Nanobody designs against YaaA

The target was the S4 domain-containing protein YaaA from Lactobacillales.

Target sequence: MEEPVIVYNDQPFITVGQLLKEEGIIPTGGAAKWFLSENEVFVNGEQDQRRGRKLYTDDFVEVPGFGSYVIKDK

Starting nanobody, numbered sequentially along the chain: QVQLVEYGGGSVQAGGYLRLSCVASGSISSLVLNGWYRQAPGKERELVASIIFDGSTKYADSVKGRFTISRDNAKNTVYLQMNSLKPEDTAVYYCAAIPYSGFGVQYWGQGTQVTVSS

In silico complex, binder last:
């Protein structure tokens, strides 16, 4: 298992949908609803399928089949 | 397979202190996240504190400034120092872990009761 990818954020938060787009998992934000209907996402170890879920510094996100991510300030 | 065992629960007066320990049956370096969760009667289980692979910590707003999570790799133990305890901290506290090799919390302890009386 690879180390989690560090995702730097300079905004108050980043949403799950934005993370998926920024990490290249989906091509556009519009694809987030479809992606989440087909794929599980975990935030801090608990499943959360909301594309608008807000992610803050040190939140740990897992996207099975793609990777794990940790949010850091930039 | 990792087994987690909690220690240190009990009854204390409001304003008191407790330290919970979570001893793992394997190296905690195989775990990407260690956490403490709690469940009060009639409420959903909530994350209290977590420590991730790089040592970064995260706390629920309700415990910030009062609780501290830490990790001792030599003892395969994760701690929760609970200061300035309030009756609303009364709950069953669970140690939890996410391994590098899985997704979501894969390991839970059996839980330890913390009761804070006014």
């Amino acid at each position: 298992m690879e180390e989690p990818v560090i995702v730097y954020n300079d905004q108050p938060f980043i949403t799950v949908g934005q993370l998926l787009k920024e990490e290249g998992i989906i091509p556009t934000g519009g694809a987030a609803k479809w992606f989440l209907s087909e794929n599980e996402v975990f935030v801090n170890g608990e499943q959360d399928q909301r594309r608008g879920r807000k992610l803050y510094t040190d939140d740990f996100v897992e996207v099975p089949g793609f990777g794990s991510y940790v949010i850091k300030d930039k | 397979q990792v087994q987690l065992v909690e220690y240190g629960g009990g009854s204390v007066q409001a304003g008191g202190y407790l330290r919970l320990s979570c001893v793992a049956s394997g190296s905690i370096s195989s775990l990407v996240l260690n956490g403490w969760y709690r469940q009060a009667p009639g409420k959903e289980r909530e994350l209290v504190a977590s420590i991730i692979f790089d040592g970064s910590t995260k706390y629920a707003d309700s415990v910030k400034g009062r609780f501290t999570i830490s990790r001792d790799n030599a003892k395969n133990t994760v701690y929760l120092q609970m200061n300035s305890l309030k009756p609303e901290d009364t709950a069953v506290y669970y140690c939890a872990a996410i391994p590098y090799s899985g997704f979501g919390v894969q390991y839970w302890g059996q839980g330890t009761q913390v009761t804070v009386s006014s």

All structures and binding outcomes here were computed predictions, and none was measured.

The first design put glutamine in place of Ile98 and isoleucine in place of Phe103, both in the nanobody's CDR3 loop. Predicted binding was weaker than for the starting sequence, which remained the template. Ile98 had rested against target Gly45, Phe60 and Glu62, and Phe103 against target Phe42, Glu62 and Pro64. The variant could not be placed reliably on the target. A polar amide beside an aromatic ring, or the loss of a broad flat side chain, could each have been responsible.

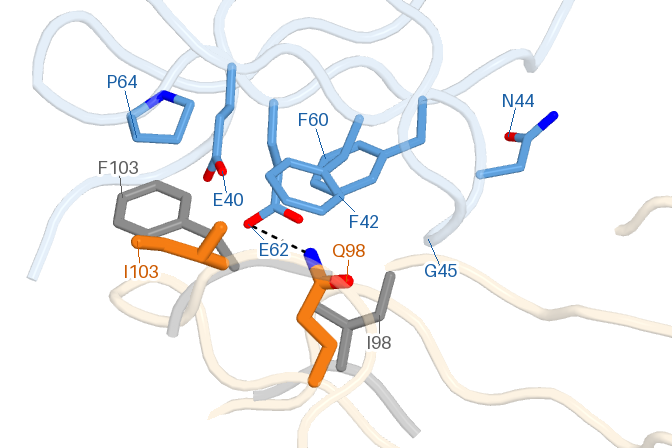
Gln98 and Ile103 near target Phe42, Phe60, Glu62 and Pro64, with old side chains gray, new ones orange and target residues blue. Only one of the repeated predictions is pictured each time, with dashes for its possible hydrogen bonds; only those that persist from model to model count as bonds in the text.

The next design had leucine in place of Ile52 and tyrosine in place of Phe53 in CDR2, with leucine in place of Ser101 in CDR3. It too was predicted to bind more weakly, and was set aside. In the template, Ile52 met target Val70, Phe53 met target Pro4, and Ser101 only grazed target Met1. No dependable complex emerged, so the three replacements could not be told apart.

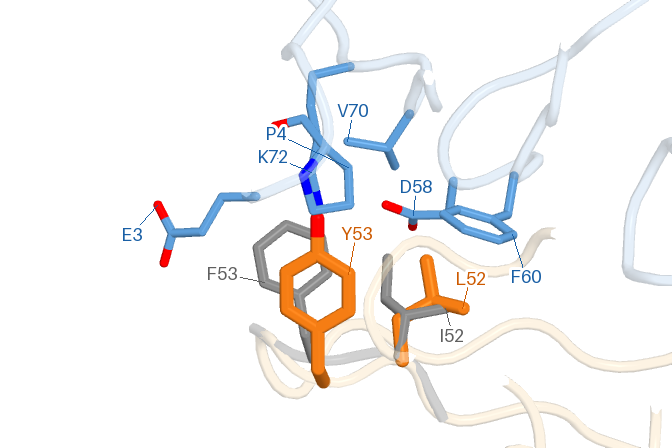
Leu52 and Tyr53 overlaid on the template's pose, near target Pro4, Phe60 and Val70.

With valine in place of Leu33 in CDR1 and methionine in place of Ile98, predicted binding weakened and the template stood. Both original side chains had leaned on target Phe60, and the variant's position was uncertain. Valine is shorter than leucine and methionine more flexible than isoleucine, so the fit around that ring may have loosened even though both replacements were hydrophobic.

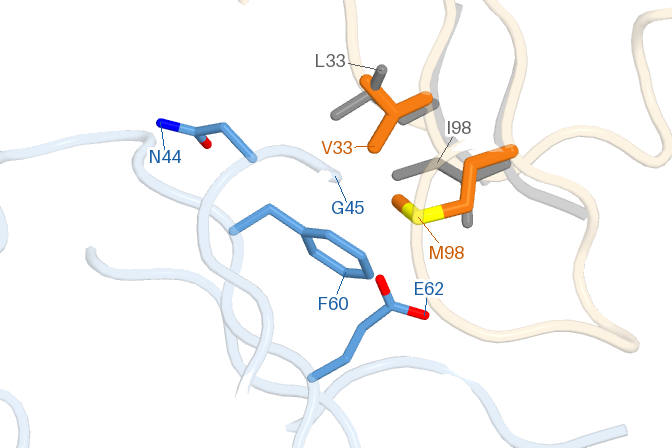
Met98 and Val33 near target Asn44, Gly45 and Phe60.

Leucine in place of Ile98, together with asparagine in place of Tyr100, also gave weaker predicted binding and was dropped. Tyr100 had covered target Met1, which a small amide would probably do poorly, and leucine branches at a different carbon from isoleucine. No trustworthy arrangement was found. Every design altering Ile98 had lost ground, though always with a second replacement present.

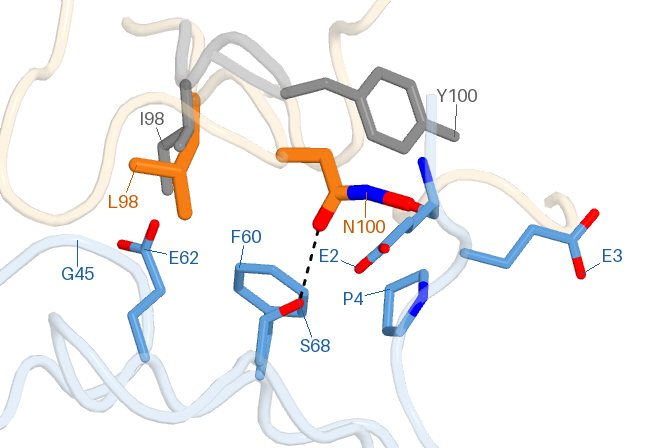
Leu98 and Asn100 near target Glu2, Pro4, Phe60 and Glu62.

Arginine in place of Ser101 and tyrosine in place of Phe103 left predicted binding about the same, and the template was retained. Arg101 found no lasting partner, while Tyr103 lay against target Phe42, Glu62 and Pro64 just as phenylalanine had. The shared ring apparently did the work, with no evident benefit from the hydroxyl.

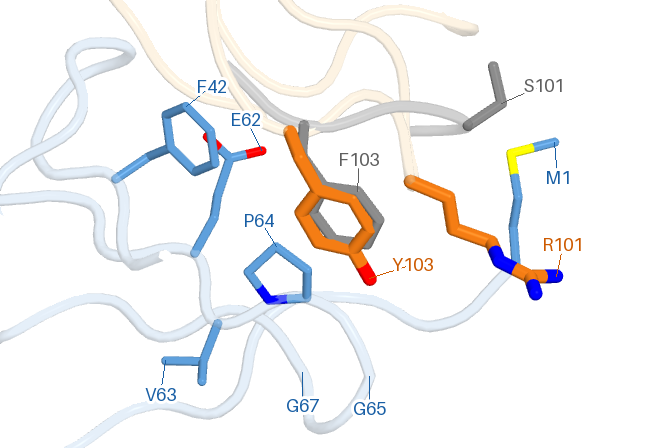
Tyr103 and Arg101 near target Met1, Phe42, Glu62 and Pro64.

Another design combined leucine in place of Tyr100 with tyrosine in place of Phe103. Predicted binding was weaker, so neither was kept. The model gave no credible placement. Since Tyr103 had just been tolerated, suspicion fell on position 100, where an aromatic face may suit target Met1 better than a branched aliphatic group does.

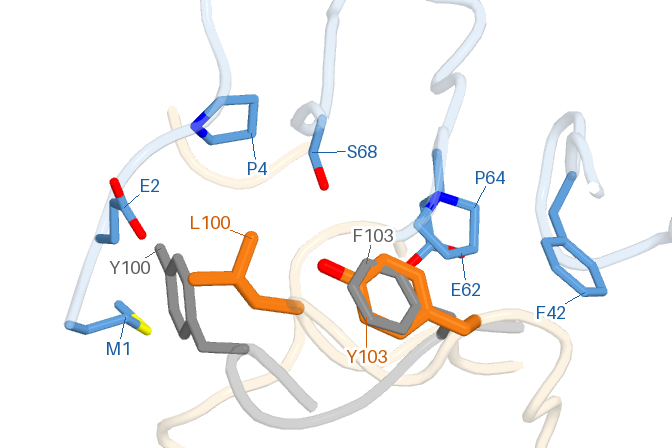
Tyr103 and Leu100 near target Met1, Phe42, Glu62 and Pro64.

Leucine in place of Ile52 and tyrosine in place of Phe53 were then tried on their own. Predicted binding was much stronger, and this design became the template. Leu52 lay against target Asp58 and Phe60, where isoleucine had met Val70, and Tyr53 reached target Glu3 as well as Pro4. Elsewhere, nanobody Ser56 settled against target Asp58, nanobody Lys58 hydrogen bonded to the backbone of target Thr57, and Tyr100 reached target Glu2, while Ile98 lost touch with target Glu62.

The pair seemed to seat CDR2 better, perhaps through leucine's different branching and a more polar ring beside the acidic N-terminus, but neither could be credited alone. The second design had differed from this one only by Leu101, which was therefore the costly replacement there, for reasons the contacts did not reveal.

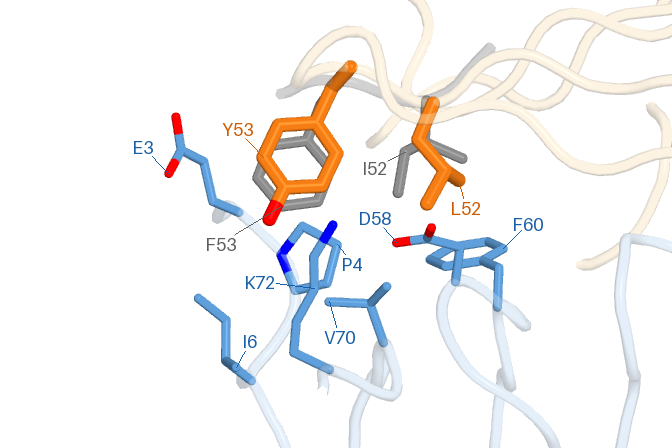
Tyr53 and Leu52 near target Glu3, Pro4, Asp58, Phe60 and Val70.

The following design placed alanine in place of Ser56 in CDR2, and serine in place of Gly102 and alanine in place of Gly104 in CDR3. Predicted binding fell far below that of the new template, which was kept. Alanine could not reproduce the hydrogen bond from Ser56 to target Lys72. Gly102 had only brushed target Glu62, but the backbone of Gly104 had hydrogen bonded to it, possibly in a conformation that favors glycine. The variant's contacts were too uncertain to read.

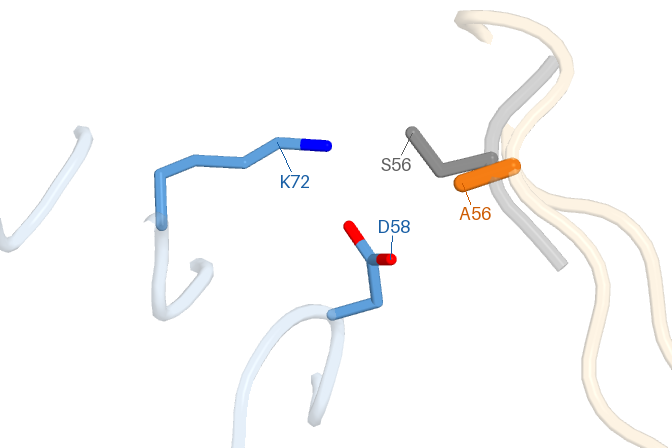
Alanine in place of Ser56, near target Asp58 and Lys72.

Tyrosine in place of Lys58 in CDR2, leucine in place of Tyr100 and tyrosine in place of Phe103 made predicted binding much weaker, and all were discarded. Nanobody Lys58 had formed a salt bridge with target Asp59 and lain against target Asp58, an acidic patch where a neutral ring offers no complementary charge. The design, which found no convincing position, also repeated the CDR3 pair that had already fared poorly.

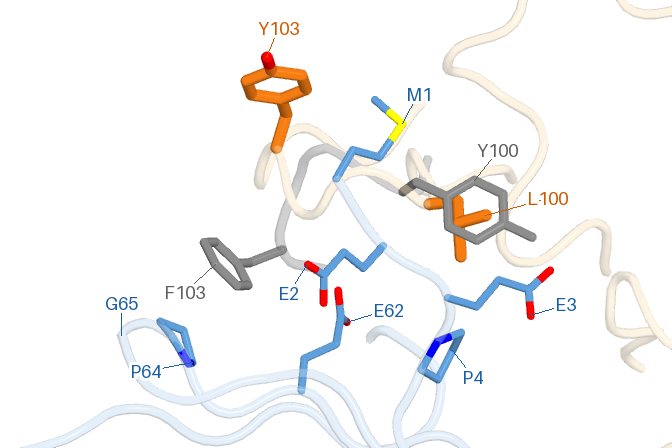
Leu100 and Tyr103 overlaid on the template's pose, near target Met1, Glu2, Glu62 and Pro64.

Next came phenylalanine in place of Tyr53, leucine in place of Tyr100 and, in CDR3, alanine in place of Val105. The prediction was for much weaker binding, leaving the template unchanged. Val105 had sat against target Gly45, with a hydrogen bond between their backbones. Alanine could in principle keep that bond but would cover less surface. The tyrosines facing the target's N-terminus were also gone, and without a reliable complex the cause stayed open.

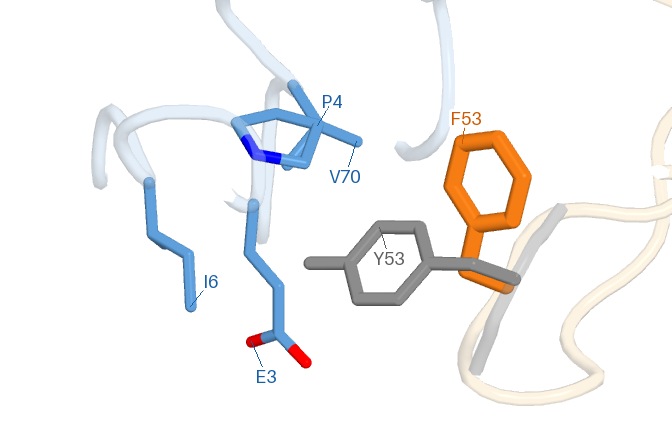
Phe53 overlaid on the template's pose, near target Glu3 and Pro4.

A design with phenylalanine in place of Tyr53, arginine in place of Ser101 and tyrosine in place of Phe103 was predicted to bind far more weakly and was not adopted. Its placement was unresolved. The two CDR3 replacements had been neutral together earlier, which suggested that the hydroxyl of Tyr53, whose side chain met target Glu3 and Pro4, mattered. That earlier comparison used a different template, however, so the inference was tentative.

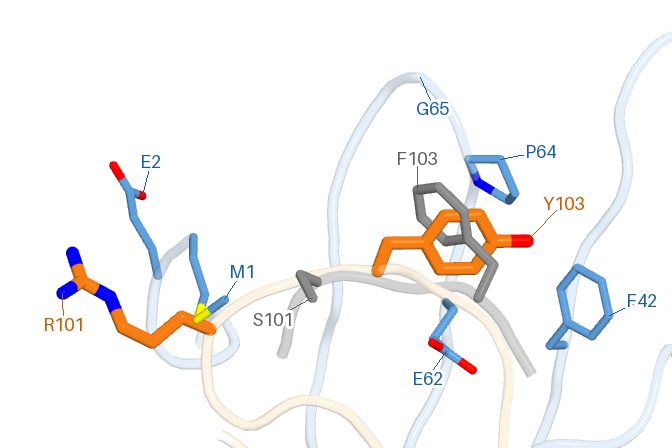
Tyr103 and Arg101 overlaid on the template's pose, near target Met1, Phe42, Glu62 and Pro64.

Glycine in place of Thr57 in CDR2 and serine in place of Val105 sharply weakened predicted binding, and the template stayed. Nanobody Thr57 had made only glancing contact with target Asp58, but glycine may have loosened the backbone between Ser56 and Lys58, both of which gripped the target. Serine removed hydrophobic bulk beside target Gly45. The model settled on no clear arrangement that could test either idea.

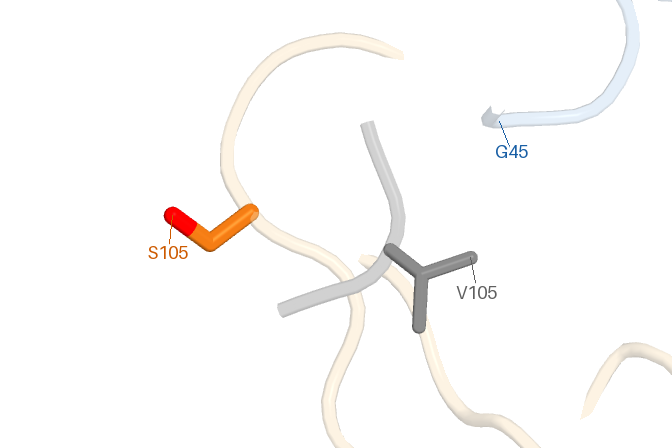
Ser105 overlaid on the template's pose, beside target Gly45.

With isoleucine in place of Asp54 in CDR2 and glutamine in place of Val105, predicted binding was again much weaker, and neither was carried forward. Asp54 had formed a salt bridge with target Lys72, which isoleucine cannot do. Glutamine put a long polar chain where compact valine had met target Gly45. Either might explain why the nanobody no longer had a well-defined position.

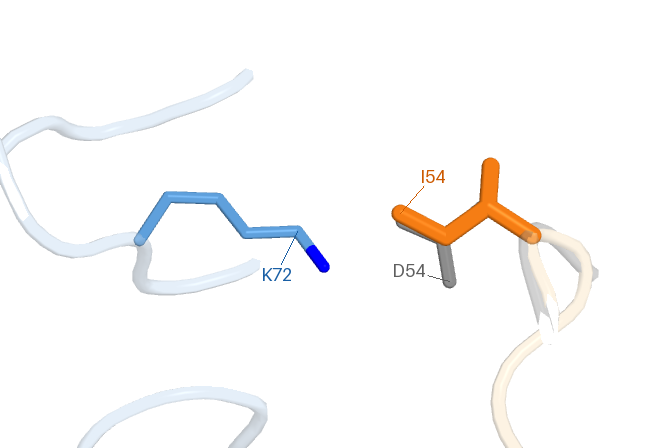
Ile54 overlaid on the template's pose, beside target Lys72.

A further design had isoleucine in place of Leu52, aspartate in place of Lys58 and glycine in place of Phe103. Much weaker binding was predicted, so the template held. The replacements undid part of the CDR2 gain's sequence, set a negative charge opposite target Asp58 and Asp59, and removed the ring that lay on target Phe42, Glu62 and Pro64. Repulsion and lost surface were both plausible causes, but no dependable structure separated them.

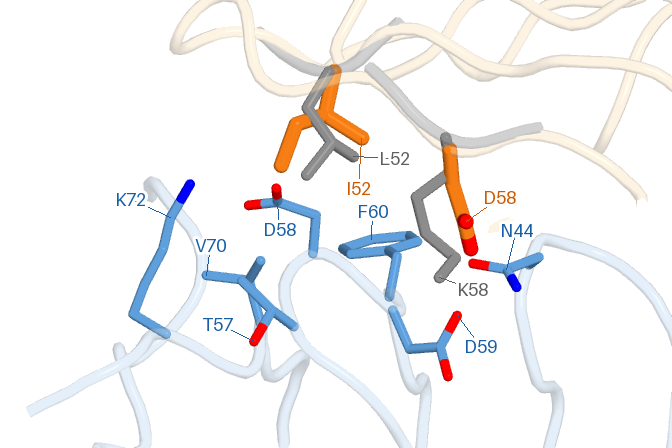
Ile52 and Asp58 of the nanobody overlaid on the template's pose, near target Asp58, Asp59 and Phe60.

Phenylalanine in place of Leu31 in CDR1, phenylalanine in place of Tyr100 and leucine in place of Gly102 were tried together. Predicted binding became much stronger, and this design took over as the template. Phe100 lay against target Met1 and Glu3, where tyrosine had met Met1 and Glu2, so the ring apparently sufficed without its hydroxyl. Phe31 had no persistent target contact and Leu102 only skimmed target Glu62, much like their predecessors.

The surrounding interface shifted. Leu33 moved from target Phe60 to Asn44, Ile98 also reached Asn44, and Leu52 gained target Val70, while nanobody framework residues Tyr37 and Leu47 let go of Asn44. The replacements may have reshaped the loops, but their own contacts did not explain the gain, and none was tested alone.

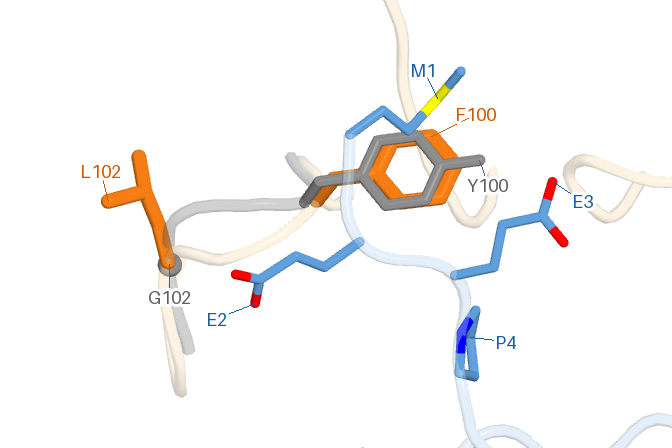
Phe100 and Leu102 near target Met1, Glu2, Glu3 and Pro4.

Asparagine in place of Asp54 and tyrosine in place of Phe103 gave far weaker predicted binding, and the template was kept. The variant could not be positioned with confidence. Asparagine resembles aspartate in shape but lacks the charge that paired with target Lys72. Tyr103 could not be assumed harmless either, since Phe103 now sat against target Glu62, Pro64, Gly67 and Ser68, a different setting from the one that had accepted a hydroxyl.

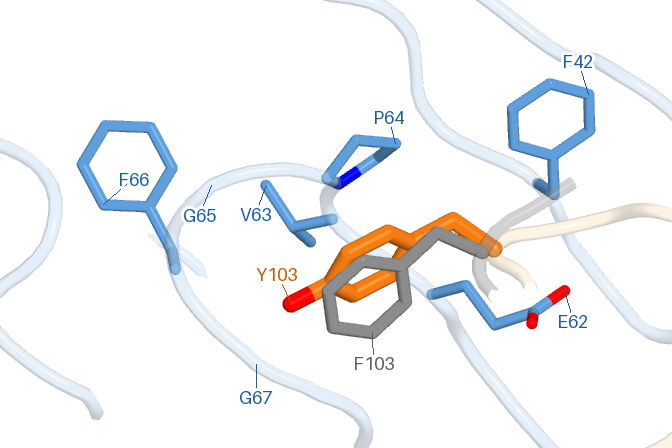
Tyr103 overlaid on the template's pose, near target Glu62, Pro64 and Gly67.

With tyrosine in place of Val32 in CDR1 and serine in place of Gly104, predicted binding was much weaker, and both were rejected. Val32 had fitted against target Pro4 and Phe60, where a large ring might be crowded. Serine, like alanine earlier, may have disturbed the backbone hydrogen bond from position 104 to target Glu62. No reliable complex was available to confirm either.

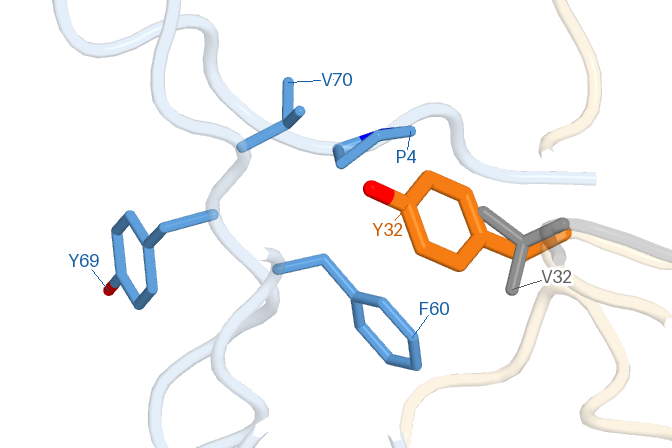
Tyrosine in place of Val32, near target Pro4, Phe60 and Val70.

The best design overall carried Phe31, Leu52, Tyr53, Phe100 and Leu102. It had a confidently modelled interface and much stronger predicted binding than the starting nanobody.

Final sequence: QVQLVEYGGGSVQAGGYLRLSCVASGSISSFVLNGWYRQAPGKERELVASILYDGSTKYADSVKGRFTISRDNAKNTVYLQMNSLKPEDTAVYYCAAIPFSLFGVQYWGQGTQVTVSS

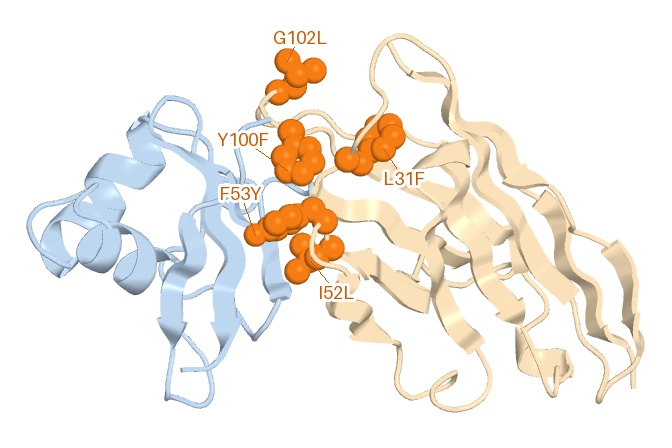
The final complex, with the target pale blue, the nanobody pale orange and side chains that differ from the start as orange spheres.

The predictions favored a binder that covered the target's nonpolar surface and matched the charges around it. At the center, they favored aliphatic side chains: Val32 against target Pro4 and Phe60, Leu33 against Asn44, Ile98 against Asn44, Gly45 and Phe60, and Leu52 against Asp58 and Val70. Aromatic rings suited the edges, with Tyr53 on target Glu3 and Pro4, Phe100 on target Met1 and Glu3, and Phe103 on the stretch from target Glu62 to Ser68.

The favored polar contacts were Asp54 and Ser56 to target Lys72, nanobody Lys58 to target Asp59, framework Arg45 to target Glu46, and the backbone of Gly104 to target Glu62. The predictions argued against leucine at binder position 101 and, less directly, against removing the charges at 54 and 58, losing the ring at 100 or 103, enlarging Val32 or Gly104, and replacing Ile98 or Val105. Because those replacements came in combinations, they marked likely liabilities rather than separately established rules.